# Tuning a minibinder against a class II aldolase/adducin family protein

The binder covers an exposed strand of its target, a class II aldolase/adducin family protein from Hyphomicrobiales, together with the neighboring loops and helices. One flank of this surface is rich in arginine, while the other mixes nonpolar side chains with a glutamate and a lysine.

Target sequence: MLDFGDKEALQTTCISSPFTRFDRIGTIRSKREGLYETRPATGAVVHLHATYATALSCLADIDAEDCVPPLTPYVIMRVGQVRLVPYVRPGDAKAGDLIRALGGCHSAVLLVNHGPVVAGKDIASAVYAAEELKETAKLLLFLRGMRTRLLTVEQMNELKSVFG

Starting minibinder, 63 residues: MEVLEIEANGVVYEAAVDPEDPPWLPTQAAVRNREAGTQAEFEIRRVGDDYEAELLSQEPIPQ

Here is the predicted structure of the unmutated complex.
């Protein structure tokens, strides 16, 4: 409870739900602080419940260091490496501490059993990155259990040299 | 995804929602307006065919 003296802060229609306003405040604030502090060019942070990315975050055997492997050139160009952040209950500020511990190297993370948090310099960049992450997660789920050809380090280096 | 304009205390912010998200789960966004020098946090819910935004916080962008 932040401030009972503010009548707007005391608007209570959401308090009766299992996901109250107080839980929500803790969730987004801690996540954005971790990204803003480690990536000062950030101008937008979006937290989604994208079904395919959430499903990917529930898989027990994905690589926590690189949970969205280089399936297409577009995810490399728009998103980069995505880390898996350990489970934290909705509303727990520890999510921000875990994101901060990644040292600012990632503009997108997957929260275990929850969904993606995506940052961009502005809202357009965050949207493009989120769309690429969503599409790539969908493709990874379709291909699960199949032998899959990923981009090689050489192919990724060529992309960087051509598109920068 | 769709970009929405949300006005809070005379400042307009651009946020985004995803119509493909489960409609019962709200979108959370933290966005900066560098021209105004402020940042805000919103929770955005689907209500019928529209969206409603709740301002969670608004503050100056830290130096």
């Amino acid at each position: 409870m932040l401030d009972f003296g503010d009548k707007e802060a005391l608007q209570t229609t959401c308090i009766s739900s299992p996901f109250t306003r107080f839980d929500r405040i803790g969730t987004i604030r801690s996540k954005r602080e971790g990204l803003y502090e480690t990536r000062p060019a950030t101008g937008a942070v979006v937290h989604l419940h994208a079904t395919y990315a959430t499903a990917l975050s529930c898989l027990a055997d994905i690589d926590a260091e690189d949970c969205v492997p280089p399936l297409t050139p577009y995810v490399i160009m728009r998103v980069g490496q995505v880390r898996l952040v350990p489970y934290v209950r909705p509303g727990d500020a520890k999510a921000g501490d875990l994101i901060r511990a990644l040292g600012g190297c990632h503009s997108a993370v997957l929260l275990v059993n929850h969904g993606p948090v995506v940052a961009g310099k502005d809202i357009a960049s965050a949207v493009y990155a989120a769309e690429e992450l969503k599409e790539t997660a969908k493709l990874l789920l379709f291909l699960r259990g199949m032998r899959t050809r990923l981009l090689t380090v050489e192919q990724m280096n060529e992309l960087k040299s051509v598109f920068g | 995804m769709e970009v929405l304009e949300i006005e809070a205390n005379g400042v307009v912010y651009e946020a985004a929602v995803d119509p493909e998200d489960p409609p019962w789960l709200p979108t959370q966004a933290a966005v900066r307006n560098r021209e105004a020098g402020t940042q805000a946090e919103f929770e955005i819910r689907r209500v019928g065919d529209d969206y409603e935004a709740e301002l969670l916080s608004q503050e100056p962008i830290p130096q």

The binder's third strand pairs with the backbone of target Gly43, Val45 and His47. Each variant below is compared with the parent, the best design so far, and every substitution is in the binder. All structures and outcomes are computed predictions, with no binding experiment behind them.

## The central strand and its flanks

The first variant combines Met1→Tyr with Glu59→Trp, and predicted binding is greatly reduced. In the parent, Met1 nestles against target Leu48, Val127, Ala130 and Glu131, while binder Glu59 forms salt bridges with target Arg29 and Arg32. The variant cannot be placed reliably, so excess bulk and lost charge are only possible explanations.

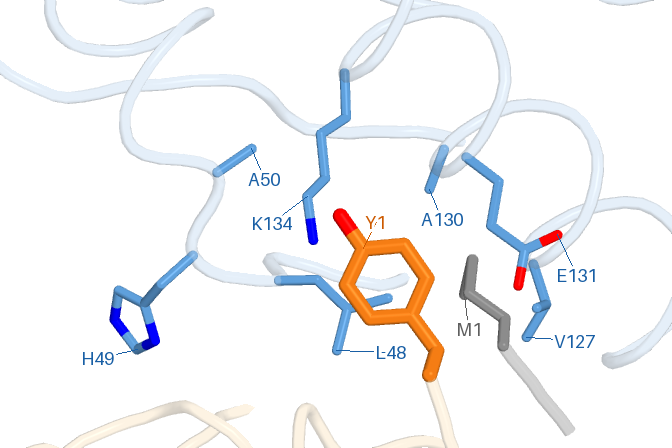
Met1→Tyr near target Leu48, Val127 and Glu131, with the old side chain gray, the new one orange and target residues blue. Only one of the repeated predictions is pictured each time, with dashes for its possible hydrogen bonds; some don't hold up in repeat predictions, and the text doesn't count them.

Asp21→Ser with Ala30→Tyr is predicted to be very harmful. In its loop, Ser21 keeps the aspartate's hydrogen bond to the backbone of target His49 but loses that to Ala50. Binder Tyr30 maintains strand pairing but gives up alanine's contacts with target Arg32 and Tyr36. The binder sits differently, perhaps because the ring needs more room.

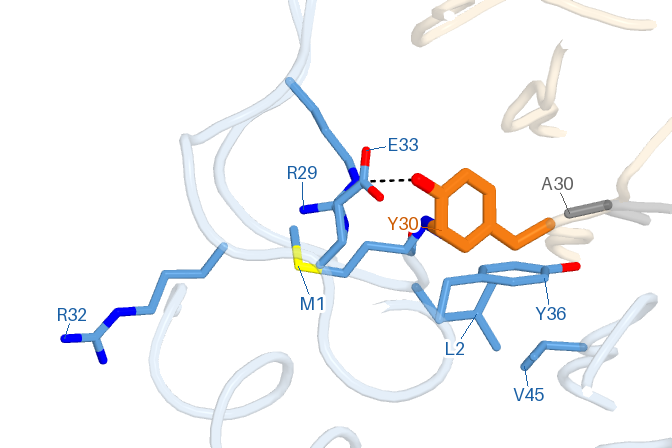
Ala30→Tyr with target Arg32, Tyr36 and Val45.

Val31→Ala with Glu54→Val is inferior by the score. On the third strand, Val31 rests against target Ala44, which alanine only grazes. On the fifth, valine cannot reproduce the salt bridges from Glu54 to target Arg21 and Arg24. Either loss could matter.

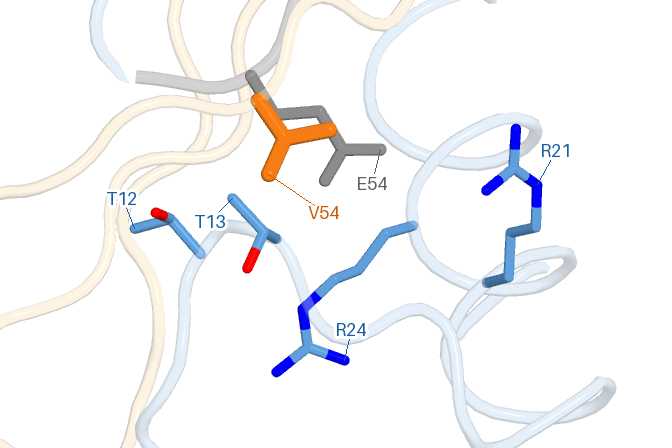
Glu54→Val with target Thr12, Arg21 and Arg24.

With Ala15→Leu and Arg32→Tyr, predicted affinity is much lower. Binder Ala15 only brushes target Ile123, but binder Arg32 lies against target Tyr36 and Gly43 and hydrogen-bonds to the backbone of Thr42. No dependable arrangement emerges for the variant, leaving its contacts unknown.

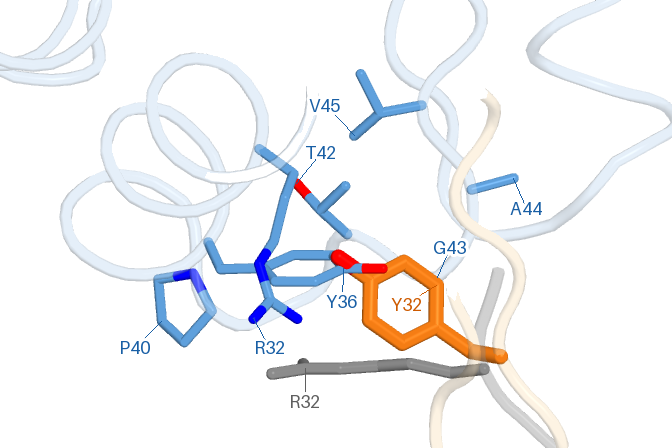
Arg32→Tyr near target Tyr36, Thr42 and Gly43, with the variant laid onto the parent's pose.

Leu25→Gly and Glu59→Gln together are predicted to destabilize the complex greatly. Glycine removes most of the leucine's contact with target His49, and neutral glutamine forfeits the salt bridges to target Arg29 and Arg32. The binder shifts, and new packing from its Trp24 against target His49 and Thr54 apparently fails to compensate.

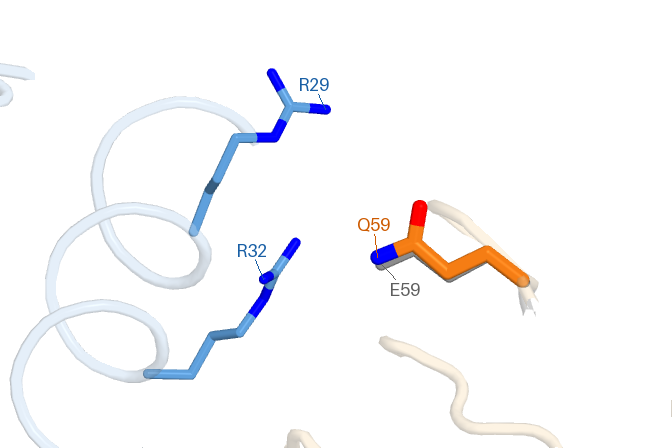
Glu59→Gln with target Arg29 and Arg32.

Gln28→Glu with Arg32→Phe is far inferior by the score. Both positions keep their backbone pairing, but Glu28 loses touch with target Thr27. Phe32 still lies against target Tyr36 and Gly43, yet its ring cannot donate arginine's hydrogen bond to target Thr42. This suggests that side chains matter even where the strands stay paired.

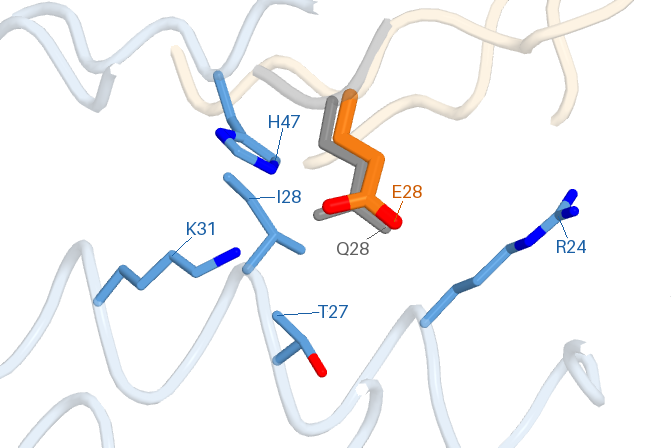
Gln28→Glu with target Thr27, Ile28 and His47.

## The helices and the histidine loop

Predicted binding is sharply reduced by Glu14→Met with Glu20→Leu. Methionine preserves the contact with target Ile123, whereas leucine abandons the loop's salt bridge to target Lys134. The binder also shifts, breaking salt bridges to target Arg24 and Arg29, so the cost may be spread across the interface.

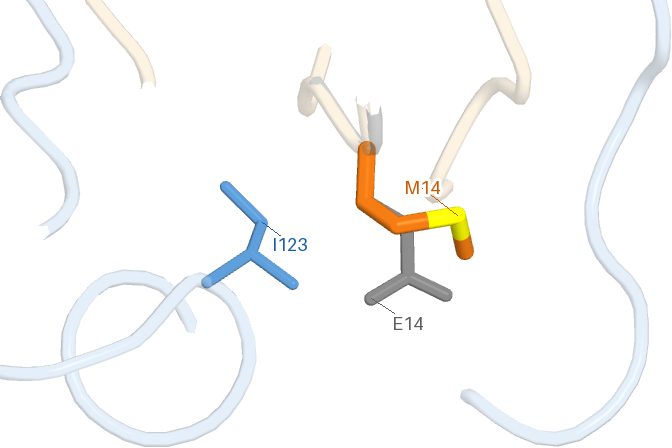
Glu14→Met beside target Ile123, with the parent laid onto the new pose.

Leu25→Ile with Glu41→Ser gives much lower predicted affinity. Isoleucine meets target His49 as leucine does. On the fourth strand, Glu41 lies against target Ile28 and Arg29 and pairs with the charge of target Arg32, while serine hardly reaches this helix. That loss seems the likelier cause, although it is not tested alone.

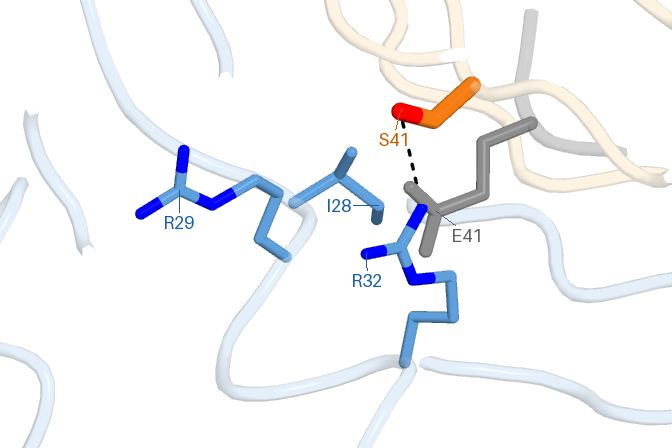
Glu41→Ser with target Ile28, Arg29 and Arg32.

Combining Met1→Ile and Glu54→Val is predicted to be very harmful. Isoleucine retains methionine's partners, but Val54 has no lasting contact in place of the salt bridges to target Arg21 and Arg24. The binder moves, and its Pro22 leaves target His49.

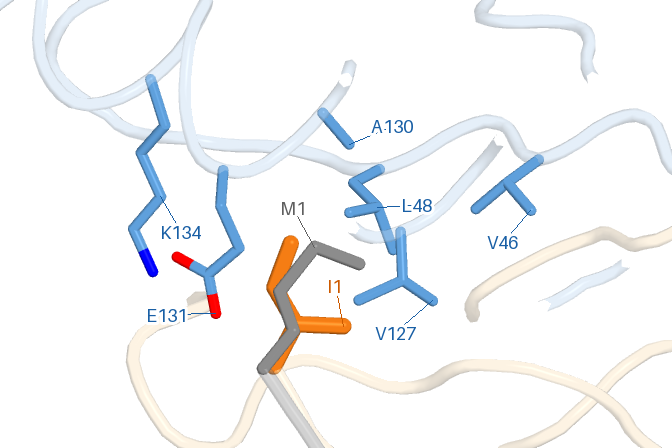
Met1→Ile with target Leu48, Val127, Ala130 and Glu131.

Asp21→Met with Glu54→Asn is predicted to destabilize the complex strongly. Neither new residue holds onto the target, and the binder shifts. Methionine lacks the oxygens with which aspartate bonds to the backbone of target His49 and Ala50, and asparagine lacks the charge that attracts target Arg21 and Arg24. Both losses plausibly contribute.

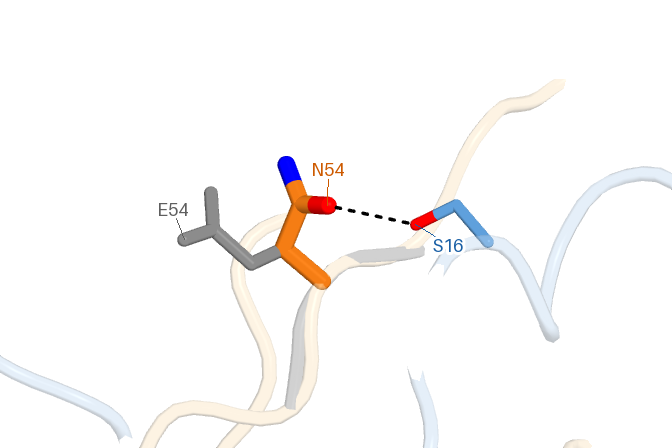
Glu54→Asn with target Ser16, the parent being laid onto the new pose.

For Met1→Ile with Ala29→Gly, predicted binding is reduced. Ile1 keeps methionine's contacts and adds target Lys134, while Gly29, like alanine, only skims target Ile28 and Val45. Glycine may loosen the pairing strand, since binder Val31 parts from target Ala44, but mixed gains and losses elsewhere leave the cause unclear.

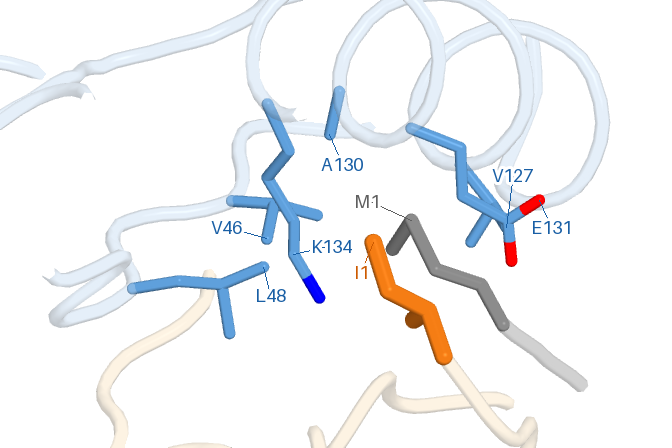
Met1→Ile with target Leu48, Val127, Glu131 and Lys134.

The variant carrying Glu14→Asp and Ala16→Ser is far inferior by the score. In the parent, these second-strand residues lean on target Ile123. Shorter reach and added polarity may suit that nonpolar side chain poorly, but there is no trustworthy model of the new complex to check.

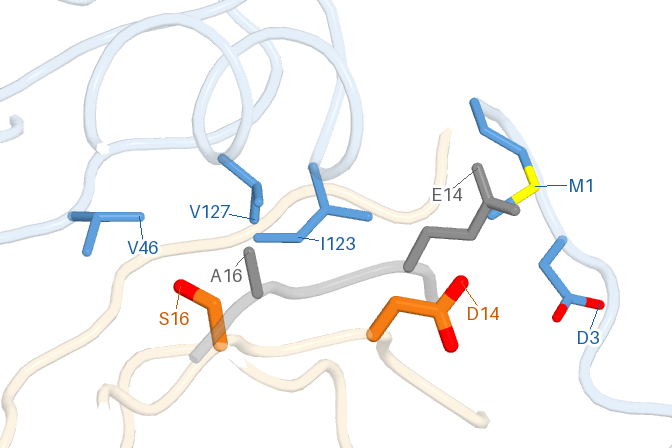
Glu14→Asp and Ala16→Ser with target Val46, Ile123 and Val127.

## The arginine-rich flank and nearby loops

Arg32→Phe with Glu41→Val greatly lowers predicted affinity. Binder Phe32 stays paired with target Gly43 but loses arginine's contacts with target Tyr36 and Thr42. Nonpolar Val41 gives up the salt bridge to target Arg32 and the surrounding packing, and the binder shifts. The starting design is still the parent.

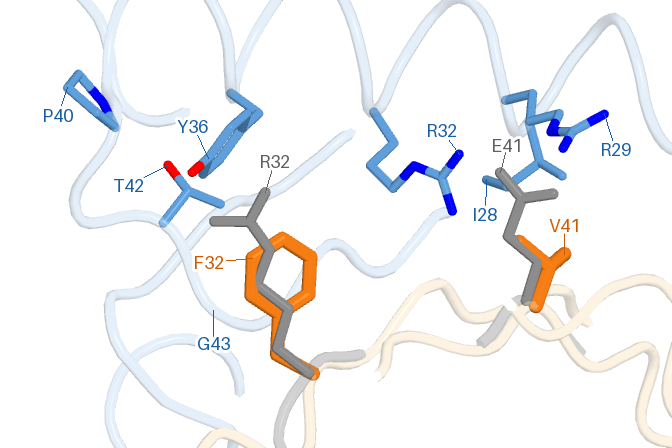
Arg32→Phe and Glu41→Val with target Ile28, Arg32, Tyr36 and Gly43.

Arg45→Tyr with Leu56→Tyr is predicted to stabilize the complex. Binder Arg45 holds a positive charge near target Arg24, whereas tyrosine hydrogen-bonds to that arginine and rests against target Phe19. Binder Leu56 scarcely meets target Ile28, but Tyr56 settles against target Ile25. Relieved repulsion and added packing may both help, despite a lost salt bridge from binder Glu59 to target Arg29. Both substitutions pass into the new parent.

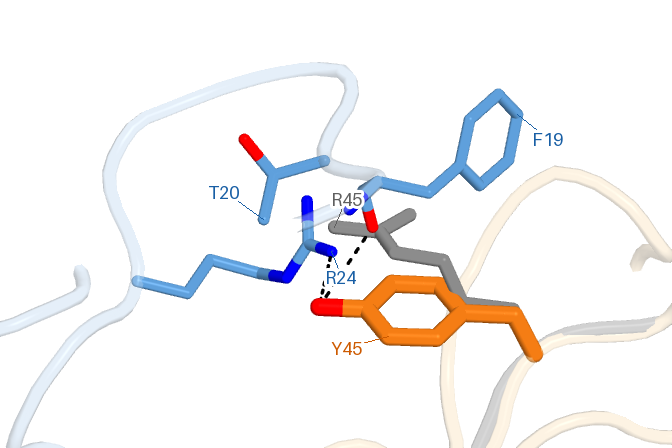
Arg45→Tyr with target Phe19, Thr20 and Arg24, the previous binder being laid onto the new pose.

On this parent, Asp21→Val with Gln28→Asn is predicted to be harmful. Valine touches target His49 but cannot make aspartate's hydrogen bonds to that loop's backbone. The shorter Asn28 keeps strand pairing and contact with target Ile28, yet no longer packs against target Thr27 or His47. Either change could account for the accompanying shift of the binder.

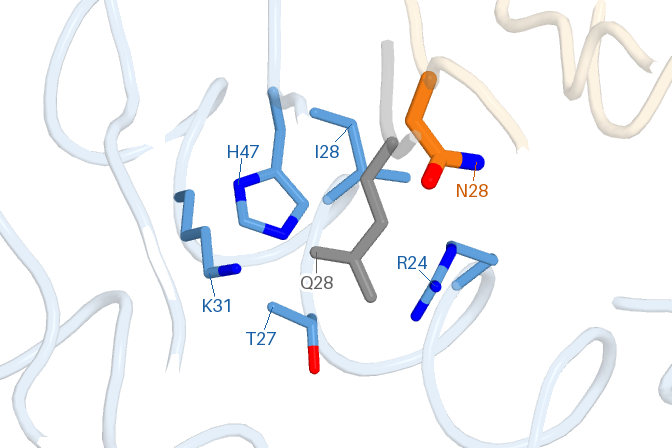
Gln28→Asn with target Thr27, Ile28 and His47.

Tyr51→Leu with Leu55→Thr, both on the fifth strand, reduces predicted binding. Position 51 has no persistent target partner before or after, while Thr55 loses leucine's contact with target Thr12. The binder moves and its Tyr45 leaves target Phe19, so part of the effect may be indirect.

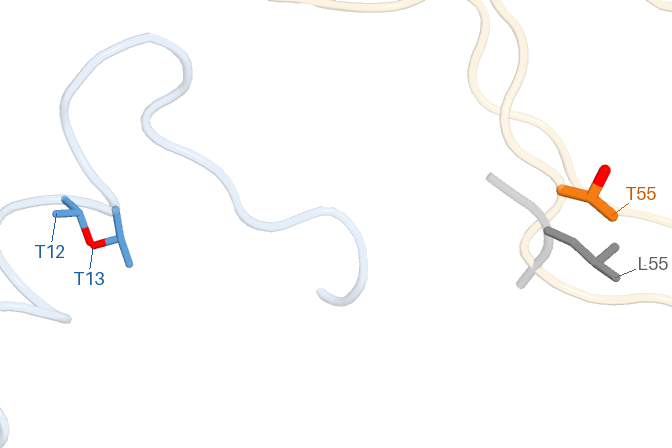
Leu55→Thr with target Thr12 and Thr13.

Trp24→Asn with Glu41→Asp is superior by the score. Loop position 24 makes no stable target contact in either form. Asp41 keeps the packing against target Ile28 and the salt bridge to target Arg32, but releases target Arg29. As the binder shifts, its Glu59 picks up that arginine and its Gln39 meets target Tyr36, while its Tyr45 leaves target Phe19. These exchanges do not clearly explain the gain. This variant becomes the parent.

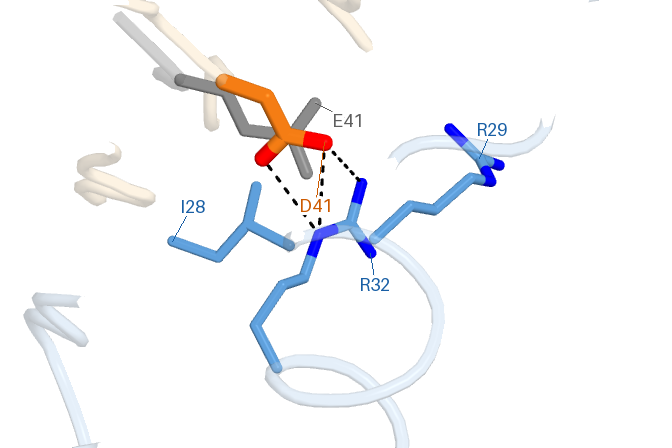
Glu41→Asp with target Ile28, Arg29 and Arg32.

With Gln28→Glu and Asp41→Glu, predicted affinity is much lower, and the parent stays. Glu28 keeps glutamine's contacts, and Glu41 regains a salt bridge to target Arg29 while leaving target Ile28. Binder Gln39 also loses target Tyr36. These modest changes hardly explain so large a drop. Both variants containing Glu28 fare poorly, hinting at a cost for charge there, but neither isolates it.

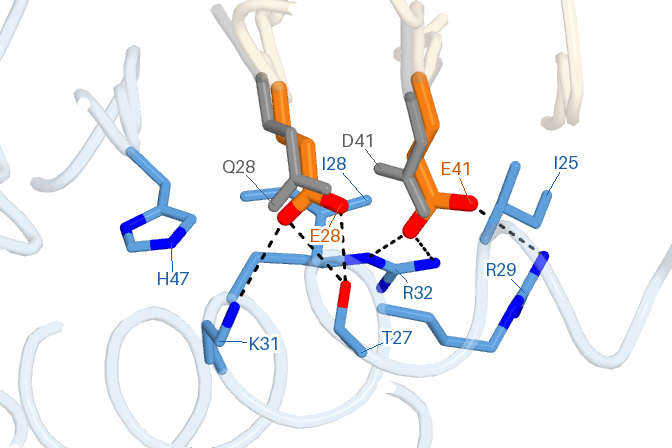
Gln28→Glu and Asp41→Glu with target Ile28, Arg29, Arg32 and His47.

## The whole interface

The best design carries Trp24→Asn, Glu41→Asp, Arg45→Tyr and Leu56→Tyr. It is far superior to the starting design by the score, and its interface is modelled with confidence.

Final sequence: MEVLEIEANGVVYEAAVDPEDPPNLPTQAAVRNREAGTQADFEIYRVGDDYEAELYSQEPIPQ

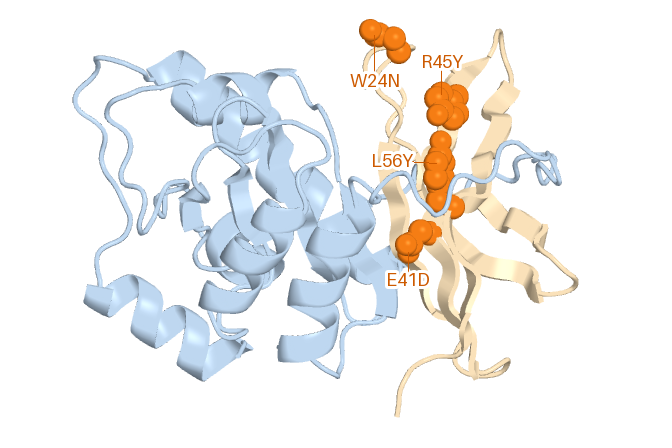
The final complex, with the target pale blue, the binder pale orange and side chains that differ from the start as orange spheres.

Because substitutions come in pairs, preferences at single positions remain inferences. At the center, the predictions favor a binder strand paired with the target's backbone, carrying neutral Gln28, small Ala30, nonpolar Val31 and an Arg32 able to hydrogen-bond to target Thr42. Beside it, they favor binder Asp21 for bonding to the backbone of target His49 and Ala50. On the mixed flank, they favor binder Met1 against target Leu48 and Val127, binder Glu14 and Ala16 against target Ile123, and binder acids at 18 and 20 facing target Lys134.

On the arginine-rich flank, the predictions favor acids at binder positions 41 and 59 opposite target Arg32 and Arg29, with the shorter aspartate at 41, and tyrosines at 45 and 56. In the final model, binder Tyr56 supplies the hydrogen bond to target Arg24. Binder Tyr45 and Glu54 show no steady contact there, although every variant replacing Glu54 has lower predicted affinity.

The predictions argue against positive charge beside target Arg24, a bulky ring at binder position 30, glutamate at position 28, and trading the binder's salt bridges or hydrogen bonds for nonpolar bulk.